Student: Which surface does this binder cover?

Tutor: A helix and neighbouring loops and strand of an RNA-directed RNA polymerase from Triparma laevis, possibly a single domain. Every structure and outcome here is a computed prediction, with nothing measured in a lab.

Student: The target sequence is: MGKKACRYAVNLVVVEIPEGVERIGDYAFDECINLNTVSFPTTLTYIVGGAFFCCSSLENVDLLHTNLQQLGDKAFVGCSKLKSMTIPDSIKTLGHNVFIDCSNLVPASIDISPWEDEDDEPPVDITSEVVAYLRDQQRIAAELTSKLTTDVTAPL

The starting minibinder is: PETMLEAVRRYAERVRRGEKLSEEEIKEILREIARKGKREGYSNDVILIVLMALARFIATMRALNAQ

Backbone model:
Amino acid sequence: MGKKACRYAVNLVVVEIPEGVERIGDYAFDECINLNTVSFPTTLTYIVGGAFFCCSSLENVDLLHTNLQQLGDKAFVGCSKLKSMTIPDSIKTLGHNVFIDCSNLVPASIDISPWEDEDDEPPVDITSEVVAYLRDQQRIAAELTSKLTTDVTAPL
Amino acid sequence: PETMLEAVRRYAERVRRGEKLSEEEIKEILREIARKGKREGYSNDVILIVLMALARFIATMRALNAQ
């Protein structure tokens, strides 16, 4: 996925990433400010650093059906409208500062702005206990979501 | 002391059993879980994915219970 094409593609609203793609490259959708919806392939294993940097219109990210193992540094920095993300139980590591300025990922009343980490720290291993929690919640959410007319983006 | 994930499981089970929580109670629960995660040394990004998953579960249960 070419960074330059996405950087100048201000009208890009929907992206369907083809099956067989395993990596979304460094800053691939950097500043795609109108990007609202991305369909991820089941083959996806890595989202590399800055891939969705300043995708400020991105609202929902569904990674549940992927084989994702790693979210890279700053992958979703500045996704200020991002309010829903599913993360599969294949996840093993997170980079740093993945969700800086994602002010809508939890109810607005929870201030997480002082949670920024230093750049260049090593990736963080996600513990087996967190993975088990994510697995259980994703299984339950999938069963429950099939019964709804809307996504779980409803306000708390 | 109770860990972050023990608290998450406790609140998830209460919601699963049908306990109704006000908006204020939900916010307090999420803050408690975040403080426990920080005390245990989890990175902010790990804490955030745990909070997102719990908030999604609570919102889904509230939507189902409103039908």
């Amino acid at each position: 996925m070419g960074k330059k094409a996405c950087r100048y593609a201000v009208n890009l609203v929907v992206v369907e990433i083809p099956e067989g793609v395993e990596r979304i490259g460094d800053y691939a959708f950097d500043e795609c400010i109108n990007l609202n919806t991305v369909s991820f392939p089941t083959t996806l294993t890595y989202i590399v650093g800055g891939a969705f940097f300043c995708c400020s219109s991105l609202e929902n990210v569904d990674l549940l059906h992927t084989n994702l193992q790693q979210l890279g540094d700053k992958a979703f920095v500045g996704c200020s409208k991002l309010k829903s993300m599913t993360i599969p139980d294949s996840i093993k590591t997170l980079g740093h500062n993945v969700f800086i300025d994602c002010s809508n990922l939890v109810p607005a009343s929870i201030d997480i702005s002082p949670w920024e980490d230093e750049d260049d720290e090593p990736p963080v291993d996600i513990t087996s206990e967190v993975v088990a929690y994510l697995r259980d919640q994703q299984r339950i959410a999938a069963e429950l979501t099939s019964k709804l007319t809307t996504d779980v983006t409803a306000p708390l | 002391p109770e860990t972050m994930l023990e608290a998450v499981r406790r609140y998830a089970e209460r919601v699963r059993r049908g306990e109704k929580l006000s908006e204020e109670e939900i916010k307090e629960i999420l803050r408690e879980i975040a403080r426990k995660g920080k005390r245990e040394g989890y990175s902010n990004d790990v804490i955030l994915i745990v909070l997102m998953a719990l908030a999604r579960f609570i919102a889904t249960m509230r939507a189902l219970n409103a039908q």

Mutations are always in the binder, and each candidate is compared with the best so far, the parent sequence. Hypothetically, would Asp45Ser + Val50Thr + Ala63Asp, in helix 3, make binding worse or better?

Tutor: The parent sequence has no reliable placement, so its contacts are unknown. The prediction is worse. This candidate is also unplaced, leaving no structural explanation.

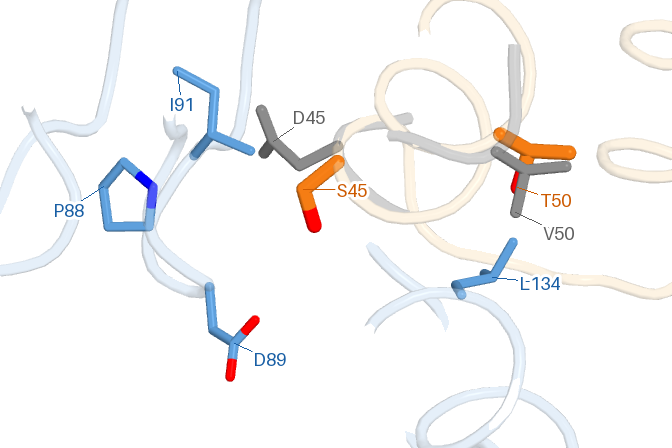
Asp45Ser + Val50Thr near target Pro88, Ile91 and Leu134, old binder overlaid on the new pose, with old side chains gray, new ones orange and target residues blue. Dashes in these pictures mark polar contacts in a single prediction; the text goes by what most predictions agree on, which may be fewer bonds.

Student: Can you tell me whether binding gets worse or better with Met52Glu, in helix 3?

Tutor: Worse, most likely. Trading a hydrophobic side chain for a charge may be costly, but no dependable pose confirms that.

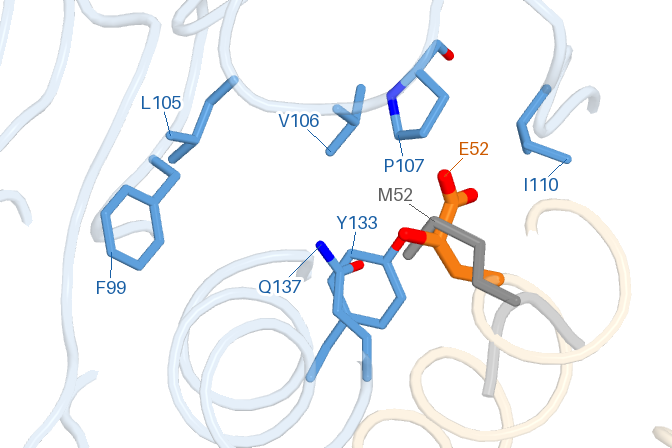
Met52Glu with target Phe99, Leu105 and Tyr133.

Student: How does Arg16Asn + Tyr42Leu + Asp45Met look, spanning helix 1, a loop and helix 3?

Tutor: Poor; predicted binding deteriorates. Placement stays uncertain, and no single mutation can be blamed.

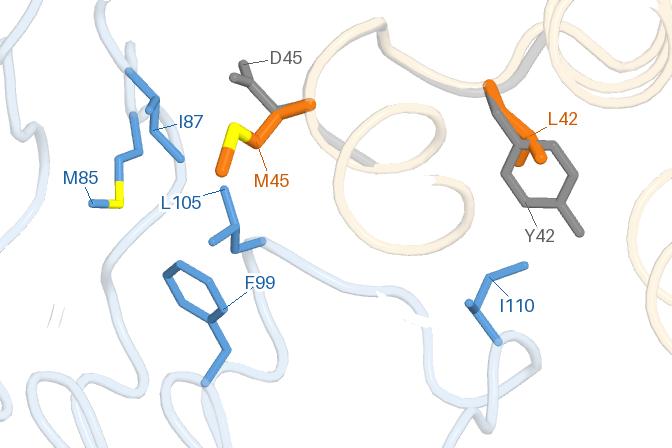
Tyr42Leu + Asp45Met near target Met85 and Phe99, old binder overlaid on the new pose.

Student: Would Arg31Asp + Val50Ala + Leu64Pro, in helices 2 and 3, hurt or help?

Tutor: Hurt, by prediction. Proline can disrupt a helix, though without a settled pose that is conjecture.

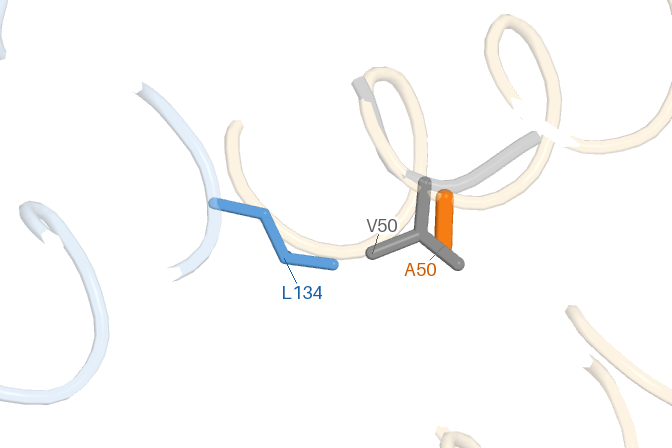
Val50Ala near target Leu134, old binder overlaid on the new pose.

Student: Does binding get worse or better with Leu64Phe, late in helix 3?

Tutor: Most likely neither. The ring rests against target Lys147 and Leu148, but the parent sequence stays.

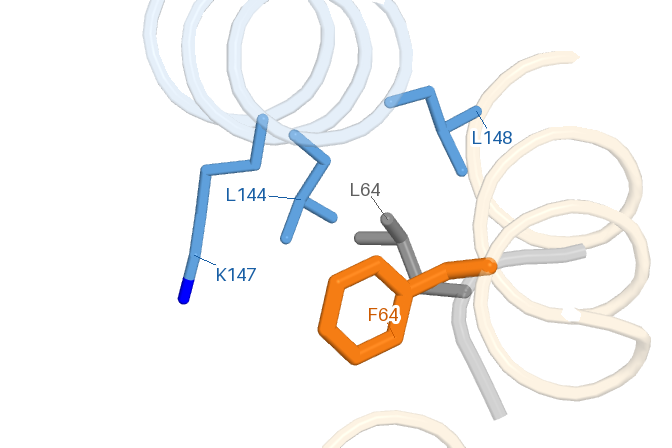
Leu64Phe with target Leu144, Lys147 and Leu148.

Student: How does Lys38Leu, in helix 2, look?

Tutor: Poor; modelled binding weakens. A positive charge disappears, but there are no trustworthy contacts to interpret.

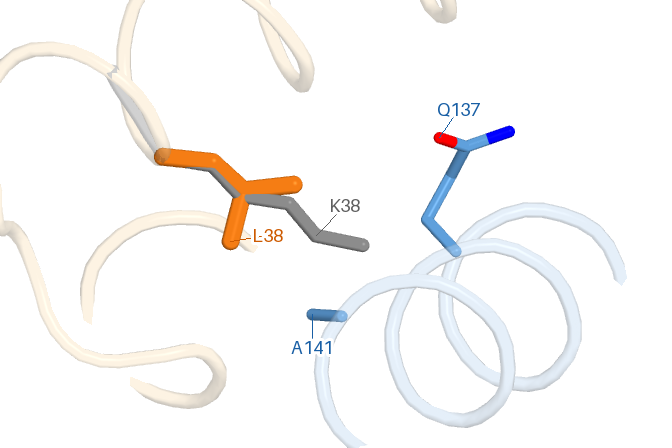
Lys38Leu near target Gln137 and Ala141, old binder overlaid on the new pose.

Student: Hypothetically, would Leu5Trp + Lys27His + Met52Tyr, one per helix, be worse or better?

Tutor: Worse, as computed. Each introduces a ring, but the binder remains unplaced and the cause unclear.

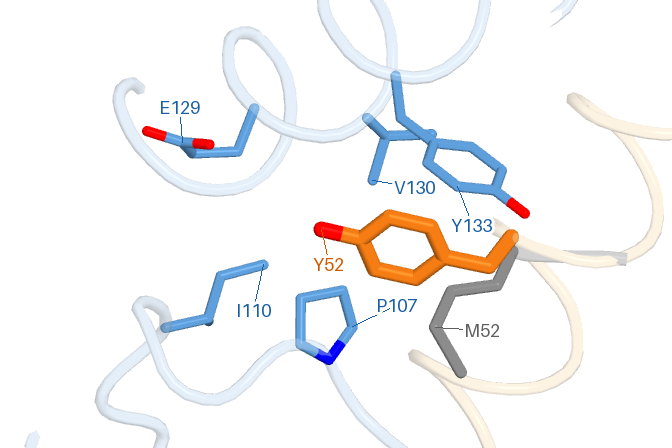
Met52Tyr near target Pro107, Ile110 and Tyr133, old binder overlaid on the new pose.

Student: Can you tell me which way binding goes with Thr60Ile, in helix 3?

Tutor: Far better, most likely. The binder now has a defined pose, with Ile60 against target Ala141 and Leu144. Replacing a hydroxyl with hydrocarbon probably suits this nonpolar patch. This becomes the parent sequence.

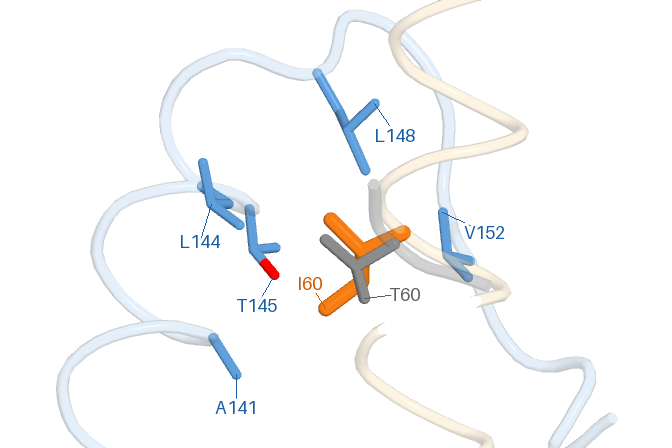
Thr60Ile with target Ala141, Leu144 and Leu148.

Student: How does Ala53Asp + Leu64Asn + Gln67Tyr look?

Tutor: In helix 3, Ala53 touches target Tyr133 and Gln137, and Leu64 meets Leu144, Lys147 and Leu148. Terminal Gln67 touches Leu148 and hydrogen-bonds to the Lys147 and Thr149 backbones. The outlook is very poor; predicted binding falls sharply. Asp53 gains a hydrogen bond to Tyr133, but Asn64 only grazes Leu144 and Tyr67 makes no lasting contact. Lost packing and a partly buried charge may both contribute.

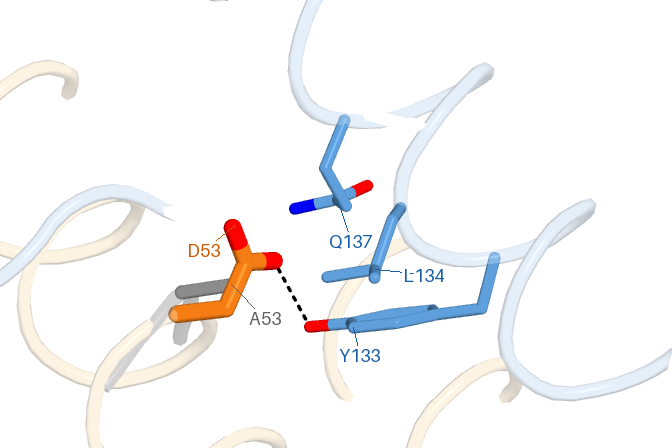
Ala53Asp with target Tyr133, Leu134 and Gln137.

Student: Would Lys38Phe make binding worse or better?

Tutor: Lys38 lies against target Ile112 and hydrogen-bonds to the Ser113 backbone. The prediction is far worse. Phe38 meets Trp115 and the pose shifts, bringing binder Arg9 to target Asp89, and binder Lys27 and Leu30 to Thr127. Like leucine, phenylalanine lacks a side-chain hydrogen-bond donor, which this target loop may need.

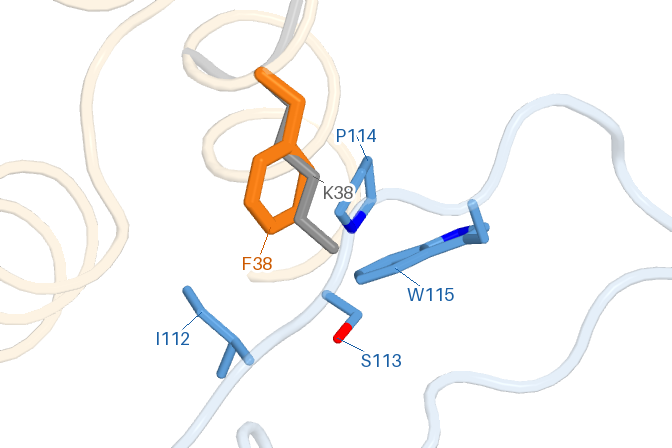
Lys38Phe near target Ile112, Ser113 and Trp115, old binder overlaid on the new pose.

Student: Does binding get worse or better with Ile60Trp, at the contact with target Ala141 and Leu144?

Tutor: Far worse, most likely. No reliable pose survives. Tryptophan is probably too bulky where threonine is too polar.

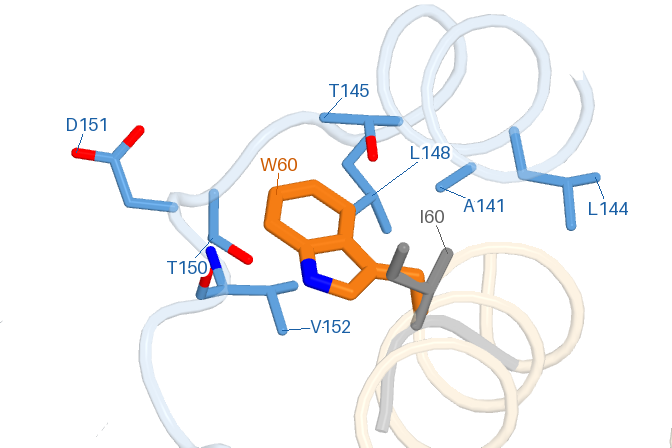
Ile60Trp overlaid on the earlier pose, near target Ala141, Leu144 and Leu148.

Student: How does Leu54Lys, in helix 3, look?

Tutor: The Leu54 backbone hydrogen-bonds to target Tyr133. Predicted binding deteriorates badly, and placement becomes uncertain. Lysine has the same backbone, so that contact alone doesn't explain it; perhaps the charge disturbs the binder's own packing.

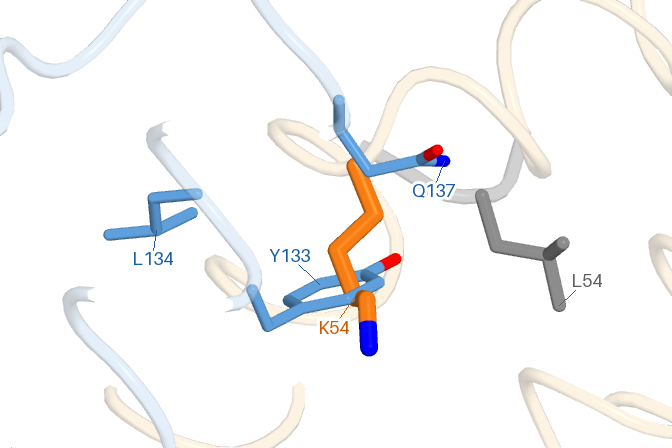
Leu54Lys overlaid on the earlier pose, near target Tyr133, Leu134 and Gln137.

Student: Hypothetically, would Arg56Gln, in the same helix, be worse or better?

Tutor: Arg56 only brushes target Thr86 and Ala141. The prediction is better, giving a new parent sequence. Gln56 merely skims Lys83, Val152 and Thr153, but binder Met52 gains packing with target Met85, and Phe57 with Gln137, while Leu48 loses Val106. A shorter, neutral side chain may let the helix seat better.

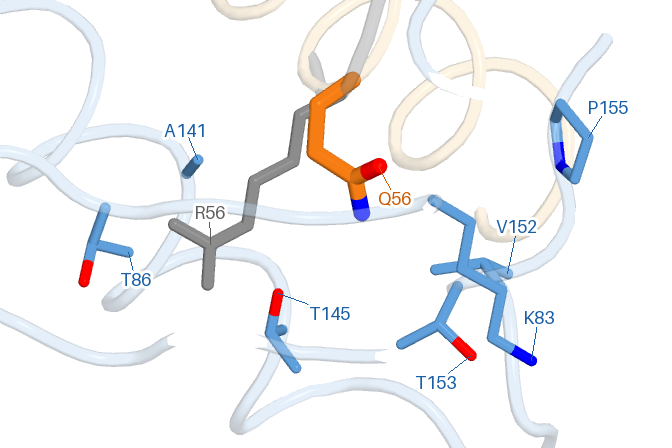
Arg56Gln with target Lys83, Thr86, Ala141 and Val152.

Student: Can you tell me whether Leu48Lys, early in helix 3, is worse or better?

Tutor: Leu48 sits against target Phe99 and Ile112. Most likely neither, so the parent sequence stands. Lys48 keeps the Ile112 contact and hydrogen-bonds to the Phe99 backbone, plausibly an even trade for lost packing.

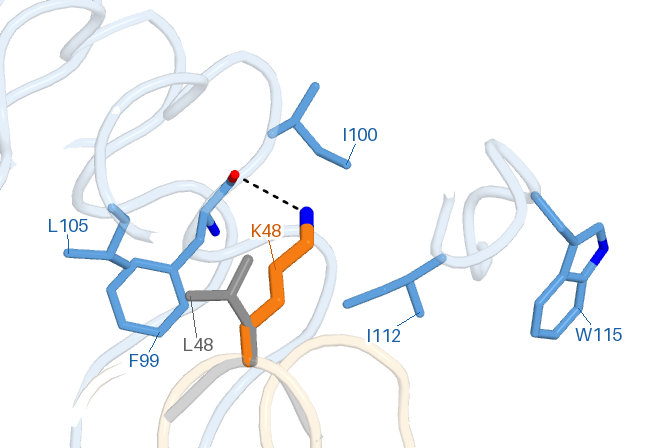
Leu48Lys with target Phe99 and Ile112.

Student: How does Val50Leu look?

Tutor: Val50, in helix 3, meets target Tyr133 through packing and a backbone hydrogen bond. Very poor; computed binding drops steeply. Leu50 reaches Val130, Tyr133 and Leu134 but loses that bond. Binder Leu5 and Ala53 lose Tyr133, and Tyr42 loses Val130, although Arg9 gains Tyr133 and Leu48 regains Val106. The extra bulk seems to displace its neighbours.

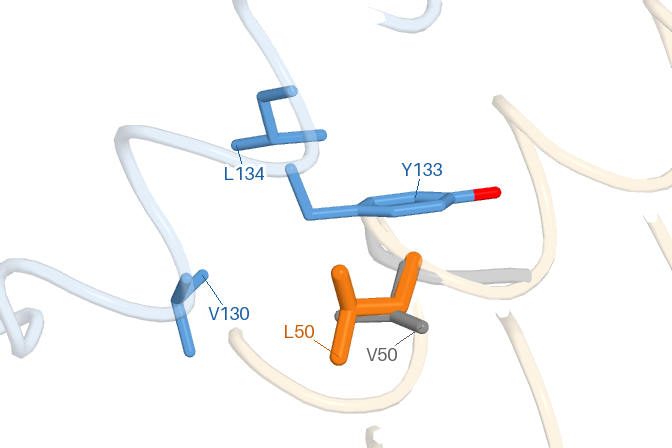
Val50Leu with target Val130, Tyr133 and Leu134.

Student: Would Ala12Ser + Leu48Lys + Ala53Gly make binding worse or better?

Tutor: Ala12, in helix 1, grazes target Gln137; Leu48 touches Phe99 and Ile112, and Ala53 touches Tyr133 and Gln137. Better, by prediction, and all three are kept. Ser12 has no stable contact, Lys48 again bonds to the Phe99 backbone, and the Gly53 backbone bonds to Gln137.

Elsewhere, binder Lys38 gains packing and a hydrogen bond with target Trp115, and Gly41 bonds to Val124. Bonds from Arg31 to target Ser109 and Val50 to Tyr133 disappear, as does Ser43's packing with Val124. Glycine may allow a closer approach, but only Leu48Lys appears alone, with no effect, so credit is uncertain.

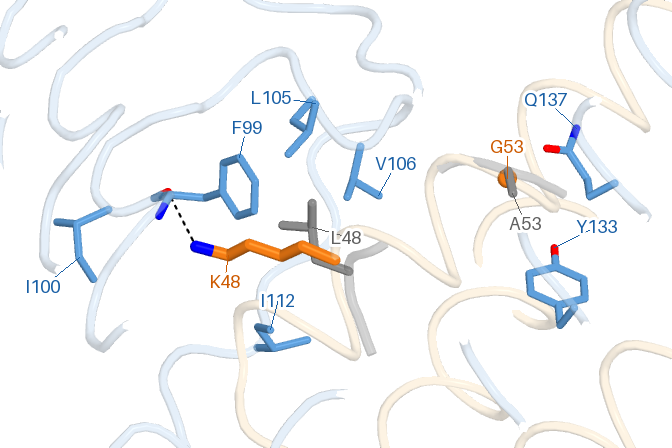
Leu48Lys + Ala53Gly with target Phe99, Ile112, Tyr133 and Gln137.

Student: Which design is best overall?

Tutor: Ala12Ser + Leu48Lys + Ala53Gly + Arg56Gln + Thr60Ile, predicted to bind far better than the start: PETMLEAVRRYSERVRRGEKLSEEEIKEILREIARKGKREGYSNDVIKIVLMGLAQFIAIMRALNAQ

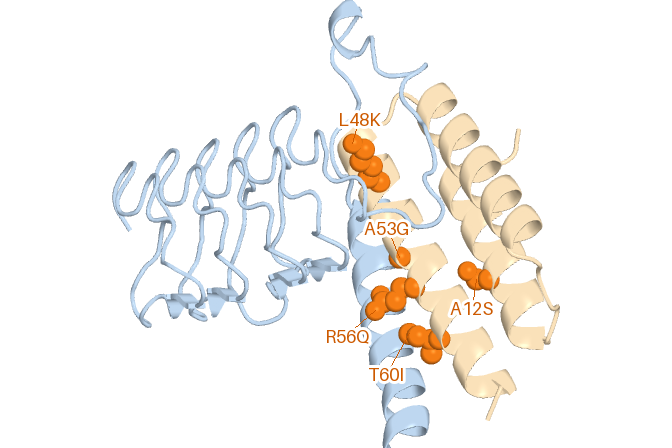
The final complex, target pale blue and binder pale orange, with side chains differing from the start as orange spheres.

Student: What does this target want from a binder?

Tutor: The predictions favor hydrophobic packing along the target helix: binder Phe57, Ile60 and Leu64 around Leu144, and Leu5, Val8 and Val50 around Tyr133. The clearest gain is medium-sized, nonpolar isoleucine at 60. Against the target loops, they favor hydrogen bonds to exposed backbone, from binder Lys38, Gly41, Ser43, Asp45 and Lys48, beside nonpolar Ile49 and Met52. Glutamine beats arginine at 56, and a small residue appears to suit 53.

They disfavor extra bulk at 50 or 60, hydrophobic replacements for Lys38, glutamate at 52 and lysine at 54.